# Nanobody variants against an ASCH domain-containing protein

The target was an ASCH domain-containing protein from Thermoprotei.

Target sequence: MKKLVFKLEYAGKILTGEKKTTIRLNTDLKEGETVEVYVGHVRIGRAIIKRINRKKLNELTDEEIKADGFSSREALLRELAKIYGMKRINSNPDVYIIEFSLI

Starting nanobody, numbered sequentially rather than by an antibody scheme: EVQLVESGGGVVQPGGSLRLSCAASGFIFSYYVMYWYRQAAGIERELIARITGGGSTKYVDSVKGRFTISRDNSENTMYLQMNSLRAEDTGLYYCAKRKDGGFSPDDYIWGQGTLVTVSS

This is the structural model for those sequences.
């Protein structure tokens, strides 16, 4: 069973439903798939993958960024740069908006 | 410092056309969704169109088919082509971007506005 791993700081937002998506530059997940959800090293449950939308990074709307649990576009760009490197982010890569629902 | 400067407003007859520009500086323009708002006298500012960094557009129903939002990321400029203008299109036209750090209704950076008057 595949995993979705988040920083511990997102635990509250995931459990309350405030964070229903994750934005990744790569994914092998498929719609309808069940995954284990981790925050840090702690398994908090399982989720079903509801939708996966692919678009360019600069096609993200402000609504999508808010729904991902970020306070601003700058916050998202900084986080993605930490994970994937500034060079990759500056190339305007494809991103995957992965919608999940805790089960 | 983020700056947004609108231009291209003026007086036109009903049925006429006008092209507004918004020159942007102080941020990486191509990453940001840009917005056009307008404000008639005595009314709150209303969103009329937005354009993503990659060019995807959305319009309110009252301007669909008449107004076209566009952008040139190499020139850091957004445009609003307004056709088939009507008296109710009269107002101040603002370009806007979301502030760094928030998505509240008060979290926009605005230009100074450019006046559009549609006179009969």
């Amino acid at each position: 069973m595949k995993k979705l791993v988040f920083k511990l700081e997102y635990a509250g937002k995931i459990l309350t439903g405030e964070k229903k998506t994750t934005i990744r530059l790569n994914t092998d997940l498929k719609e309808g798939e069940t995954v284990e959800v981790y925050v840090g090293h702690v398994r908090i449950g399982r989720a079903i993958i509801k939708r996966i939308n692919r678009k360019k990074l600069n096609e993200l709307t402000d609504e999508e960024i808010k729904a991902d649990g970020f306070s601003s576009r700058e916050a998202l760009l900084r986080e993605l740069a930490k994970i994937y490197g500034m060079k990759r982010i500056n190339s305007n890569p494809d991103v995957y908006i992965i919608e999940f629902s805790l089960i | 410092e983020v700056q947004l400067v609108e231009s291209g407003g003026g007086v036109v007859q009903p049925g006429g056309s006008l092209r507004l520009s918004c020159a942007a500086s102080g941020f990486i323009f191509s990453y940001y969704v840009m917005y056009w708002y307008r404000q008639a006298a005595g009314i709150e500012r209303e969103l009329i169109a937005r354009i993503t960094g990659g060019g995807s557009t959305k319009y309110v129903d009252s301007v669909k088919g008449r107004f076209t939002i566009s952008r040139d990321n190499s020139e850091n400029t957004m445009y609003l082509q307004m056709n088939s203008l009507r008296a109710e299109d009269t107002g101040l036209y603002y370009c806007a971007k979301r502030k760094d750090g928030g998505f509240s209704p008060d979290d926009y950076i605005w230009g100074q506005g450019t006046l559009v008057t549609v006179s009969s």

All structures and binding changes were computed by a structure prediction model, and none was measured.

## Contacts around target Asp62 and Asn58

Arg98→Glu reversed the charge of a binder CDR3 residue that only grazed target Asp62. Versus the starting design, which served as the initial baseline, this variant was predicted to be the weaker binder. It could not be placed reliably on the target, but repulsion between the glutamate and Asp62 may have contributed.

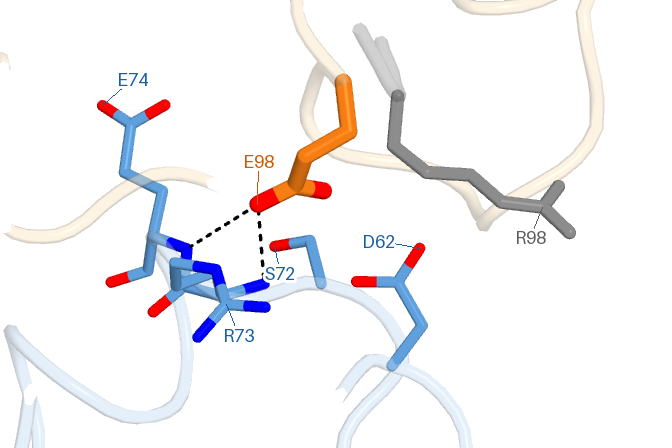
Arg98→Glu near target Asp62, Ser72, Arg73 and Glu74, with the old side chain in gray, the new one in orange and target residues in blue. In every panel, a dashed line is a polar contact in that particular model; the text counts only contacts that most of the models share.

Val33→Thr altered a CDR1 residue that rested against target Thr61 and Asp62. Carrying it, the binder formed a weaker modelled interaction than the baseline did. The binding geometry was uncertain; threonine may have added polarity without the reach to find a compensating partner.

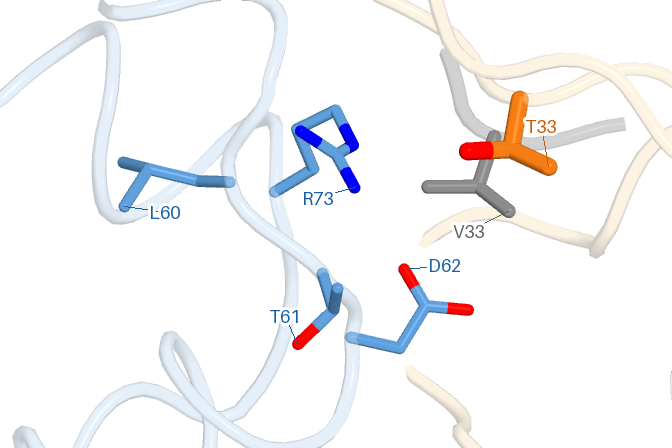
Val33→Thr beside target Leu60, Thr61, Asp62 and Arg73.

Gly54→Arg added a long side chain where the CDR2 backbone hydrogen-bonded to the backbone of target Asn58. The mutation compromised predicted affinity. No dependable complex emerged, possibly because this close approach of backbones relied on the small size and flexibility of glycine.

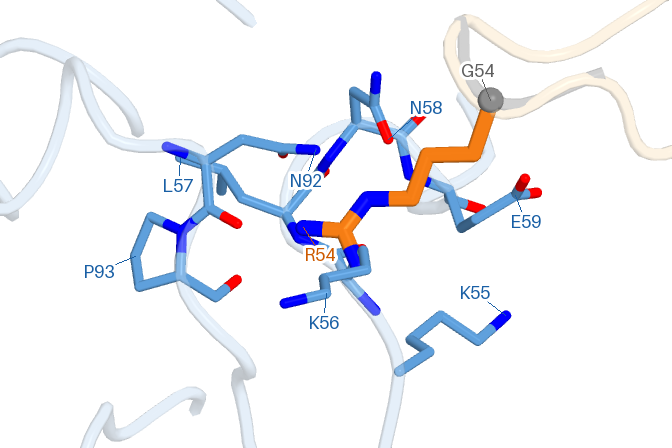
Gly54→Arg, superposed on the baseline pose, near target Lys56, Leu57, Asn58 and Glu59.

## Aromatic residues of CDR3 and CDR1

Phe103→Trp enlarged a CDR3 ring that lay against target Asp62, Ile65, Lys66, Ser71 and Ser72. The variant was predicted to be by far the stronger binder and became the baseline. Tryptophan kept that packing and added hydrogen bonding to the backbone of target Phe70 and Ser71, while binder Asp100 gained a hydrogen bond to target Ser72. The indole probably suited this site because it combines a broad surface with an NH donor, which phenylalanine lacks.

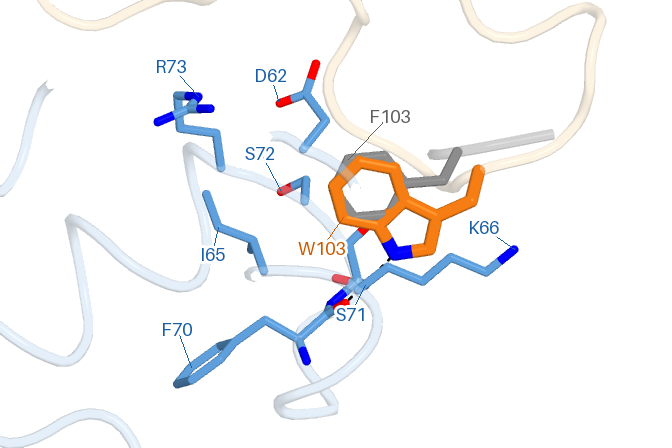
Phe103→Trp among target Asp62, Ile65, Lys66, Phe70, Ser71 and Ser72.

Tyr32→Trp replaced a CDR1 residue that contacted target Arg73 and Glu74 and hydrogen-bonded to the latter. The computed interaction roughly matched that of the baseline, and tyrosine was retained. Tryptophan covered the same residues without the hydrogen bond, suggesting that the ring mattered more than the hydroxyl.

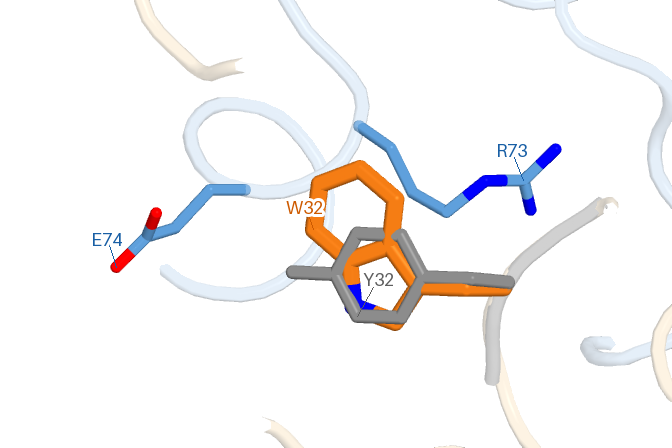
Tyr32→Trp beside target Arg73 and Glu74.

## CDR2 at target Glu59 and CDR1 at target Arg73

Thr52→Lys lengthened a CDR2 side chain that both touched and hydrogen-bonded to target Glu59. The mutation severely compromised predicted affinity. Although lysine complements glutamate in charge, the model found no reliable arrangement, perhaps because the space accommodated only a short residue.

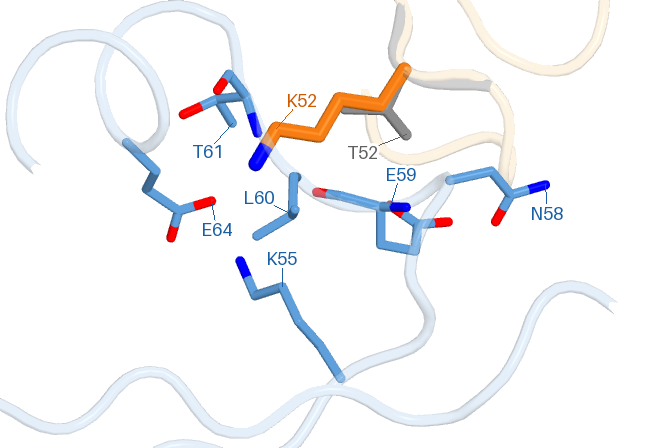
Thr52→Lys, superposed on the baseline pose, near target Asn58, Glu59, Thr61 and Glu64.

Tyr31→Ile changed a CDR1 residue that leaned on target Leu77 and hydrogen-bonded to Asn90 and, through its own backbone, to Arg73. Versus the baseline, the variant was expected to be about as good a binder, and it was not adopted. Isoleucine lost the Asn90 bond but preserved the other contacts, which apparently did not require an aromatic ring.

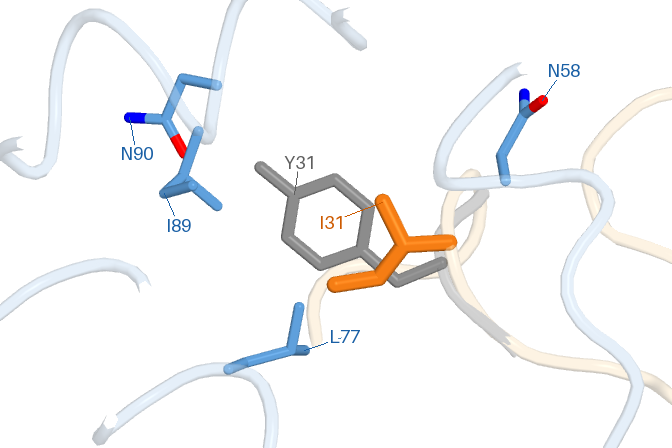
Tyr31→Ile with target Asn58, Leu77, Ile89 and Asn90.

Tyr32→Lys put a positive charge in place of the binder ring lying on target Arg73 and Glu74. Carrying it, the binder formed a much weaker modelled interaction. Lysine made a salt bridge with Glu74 but sat near the positive Arg73. Elsewhere, binder Tyr31 gained contact with target Leu57, and binder Trp103 lost its hydrogen bond to target Ser71. Repulsion and the loss of aromatic packing probably outweighed the salt bridge.

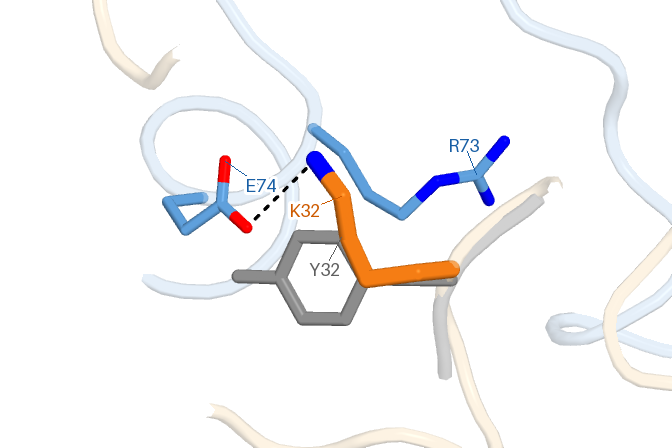
Tyr32→Lys beside target Arg73 and Glu74.

Ser56→Leu replaced a CDR2 hydroxyl that hydrogen-bonded to target Glu59. The mutation sharply reduced predicted affinity. Leucine merely lay against Glu59, and binder Thr52 also lost its hydrogen bond to that residue, likely leaving the carboxylate partly covered and short of donors.

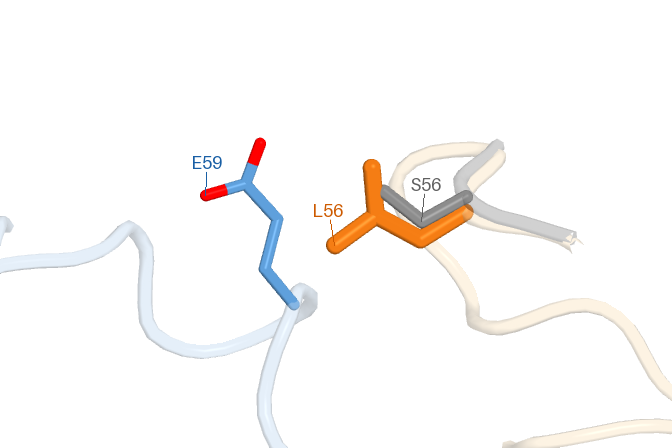
Ser56→Leu next to target Glu59.

Gly54→Asp placed an acid at the binder's backbone contact with target Asn58. Versus the baseline, this variant was predicted to be much the weaker binder, and its position on the target was unresolved. Because arginine had also been unfavorable, loss of glycine was the likely shared cause, perhaps aggravated here by the negative charge of target Glu59.

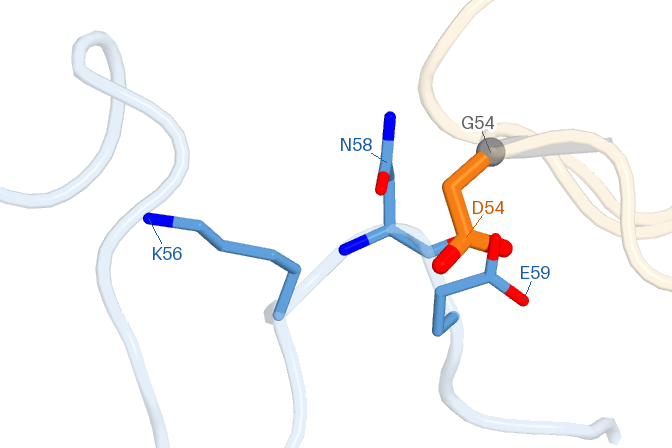
Gly54→Asp, superposed on the baseline pose, near target Lys56, Asn58 and Glu59.

Tyr32→Phe kept the binder ring against target Arg73 and Glu74 but removed the hydroxyl bonded to Glu74. The modelled interaction was stronger than that of the baseline, and the mutation was carried forward alongside Trp103. Phenylalanine extended its packing to target Leu77, and binder Tyr31 reached target Leu57. Without the hydroxyl, the ring may have settled more closely onto the nonpolar part of the helix.

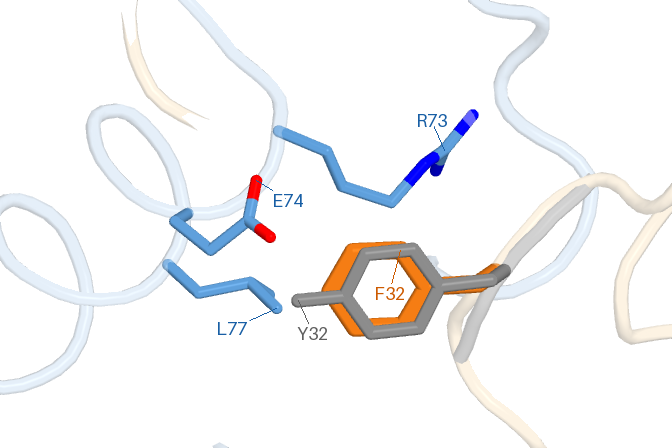
Tyr32→Phe with target Arg73, Glu74 and Leu77.

Thr52→Arg exchanged the binder threonine bonded to target Glu59 for a long, basic residue. The mutation greatly compromised computed affinity. As with lysine, no trustworthy pose was obtained, again suggesting that fit counted for more than complementary charge.

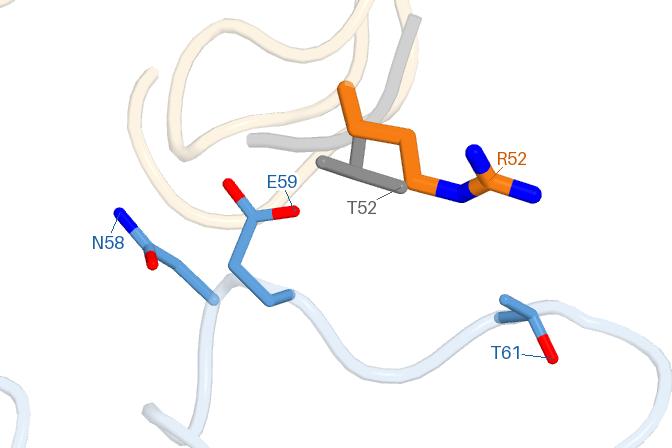
Thr52→Arg near target Asn58, Glu59 and Thr61.

## The target surface from Asn58 to Asp62

Val33→Glu introduced an acid at a binder position that, in this baseline, touched target Asp62. The variant was predicted to be the stronger binder and became the new baseline. Glutamate contacted target Thr61, hydrogen-bonded to the Asp62 backbone and formed a salt bridge with target Arg73. Binder Tyr31 also gained a bond to the backbone of target Asn90. Unlike threonine, glutamate was apparently long enough to reach polar partners, which offset the nearby negative charge of Asp62.

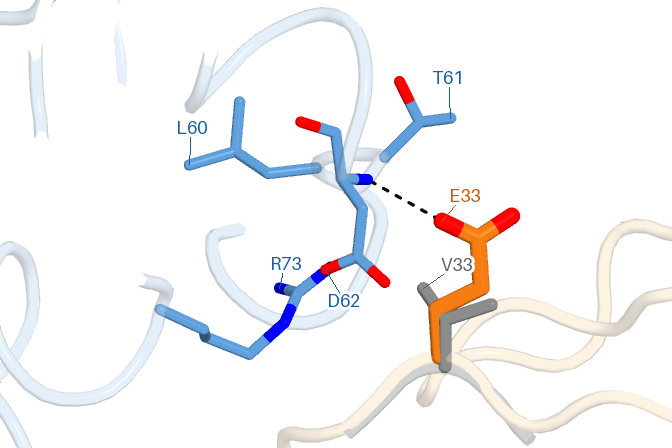
Val33→Glu beside target Leu60, Thr61, Asp62 and Arg73.

Gly54→Asp was tested again in this background, where the glycine still bonded to the backbone of target Asn58. Carrying it, the binder formed a far weaker predicted interaction. The pose was again uncertain, consistent with a need for glycine that changes elsewhere had not relieved.

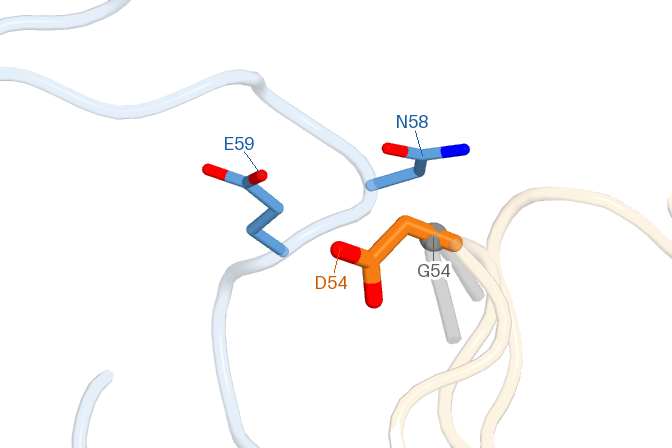
Gly54→Asp near target Asn58 and Glu59.

Arg98→Asn shortened and neutralized a binder side chain that now rested on target Asp62. The mutation lowered predicted affinity. Asparagine scarcely reached Asp62, and CDR3 contacts shifted. Binder Gly101 gained backbone hydrogen bonds to target Lys66 and Ser71, and binder Trp103 touched target Glu63, while binder Asp100 lost its contacts with target Ser72 and Glu74. Together with the glutamate result, this suggested that a long, positive residue helped position the loop beside Asp62.

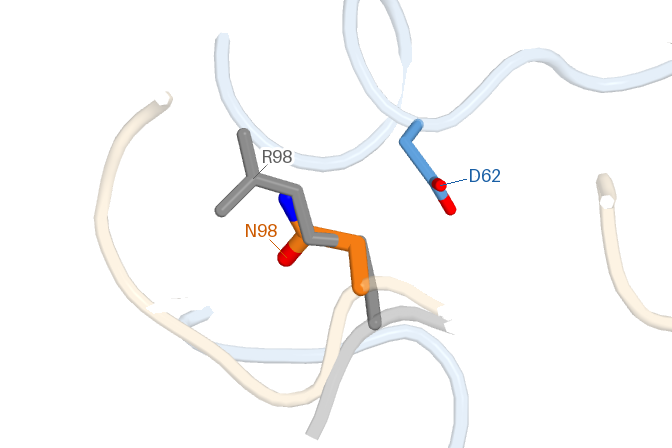
Arg98→Asn next to target Asp62.

## The CDR2 and CDR3 loops

Gly53→Ser added a small side chain to another binder glycine paired with the backbone of target Asn58. Versus the baseline, the variant was expected to bind far more weakly. It had no well-defined placement, so the cause was unclear, but even serine may have crowded the contact or strained the turn.

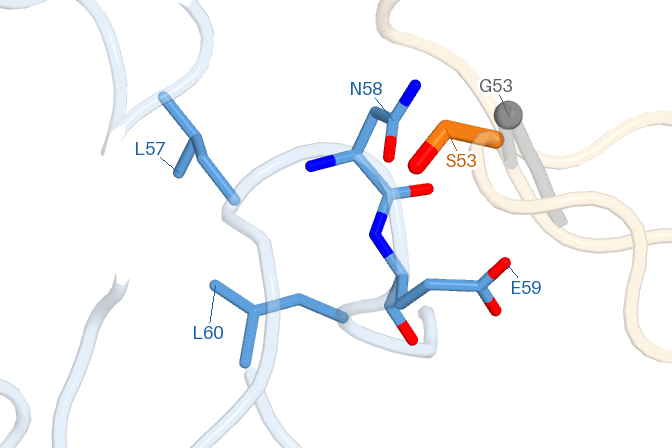
Gly53→Ser, superposed on the baseline pose, near target Leu57, Asn58, Glu59 and Leu60.

Gly101→Ala added a methyl group to a CDR3 residue in marginal contact with target Ser71 and Ser72. The modelled interaction approximately matched that of the baseline, which was kept. Alanine remained equally peripheral, probably explaining the tolerance, although binder Gly102 lost its backbone hydrogen bond to Ser71.

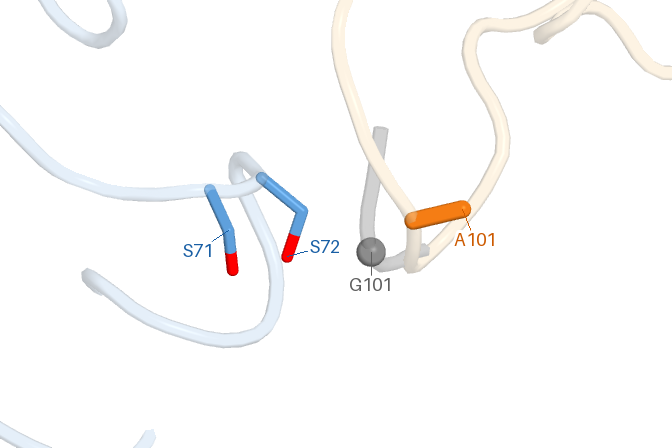
Gly101→Ala beside target Ser71 and Ser72.

Trp103→Ser removed the binder indole that covered target Asp62, Ile65, Lys66, Ser71 and Ser72 and bonded to the backbone of Phe70 and Ser71. The mutation severely compromised predicted affinity. Serine made no persistent contact with the target. The binder also lost its Glu33 salt bridge and Gly102 backbone bond, and its Arg98 approached the like-charged target Lys66. The large ring therefore appeared to anchor the surrounding interface.

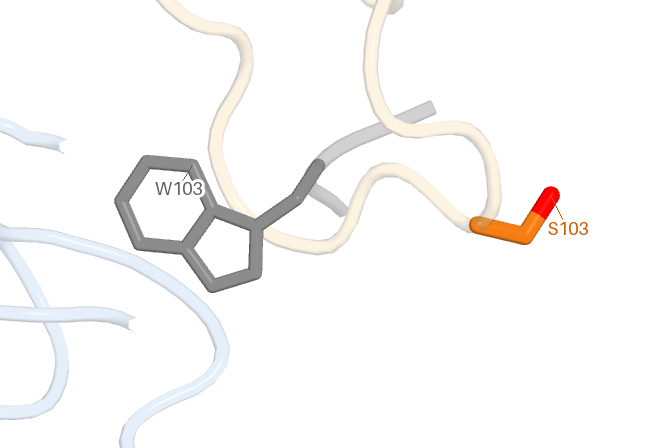
Trp103→Ser, with the baseline binder superposed on the variant's pose.

Thr52→Lys was repeated on the current baseline, where threonine still touched and hydrogen-bonded to target Glu59. This variant was predicted to be much the weaker binder. Once more it could not be positioned with confidence, in keeping with limited room for a long side chain.

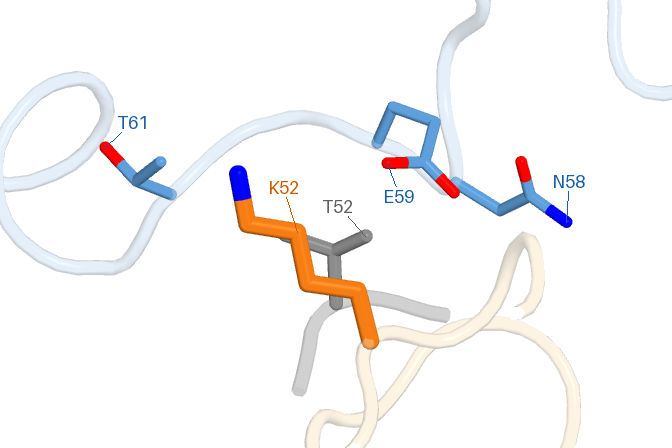
Thr52→Lys near target Asn58, Glu59 and Thr61.

## The interface as a whole

The highest-ranked design carried Tyr32→Phe/Val33→Glu/Phe103→Trp. Its interface was modelled with confidence, and its predicted binding was far stronger than that of the starting nanobody.

Final sequence: EVQLVESGGGVVQPGGSLRLSCAASGFIFSYFEMYWYRQAAGIERELIARITGGGSTKYVDSVKGRFTISRDNSENTMYLQMNSLRAEDTGLYYCAKRKDGGWSPDDYIWGQGTLVTVSS

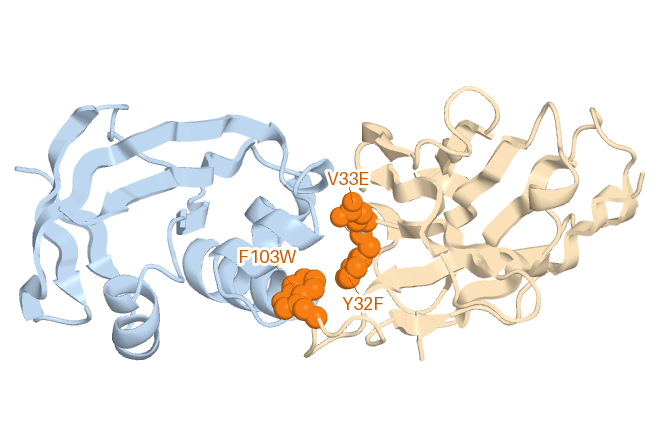
The final complex, with the target in pale blue, the binder in pale orange and side chains that differ from the start as orange spheres.

The predictions favored a large aromatic anchor at binder position 103, best supplied by tryptophan, which could also bond to the target loop at Phe70 and Ser71. In CDR1, they favored a ring at position 32, preferably phenylalanine against target Arg73, Glu74 and Leu77, and glutamate at position 33 to reach Arg73. In CDR2, they favored Gly53 and Gly54 for backbone pairing with target Asn58, and the short hydroxyl side chains of Thr52 and Ser56 around target Glu59. Arginine was preferred at binder position 98, whereas positions 31 and 101 tolerated isoleucine and alanine, respectively.

The predictions disfavored side chains on binder Gly53 or Gly54, long basic residues at 52, leucine at 56, lysine at 32, threonine at 33, glutamate or asparagine at 98, and loss of the ring at 103. Although much of the target site is acidic, they rewarded close packing and well-placed polar partners over added positive charge.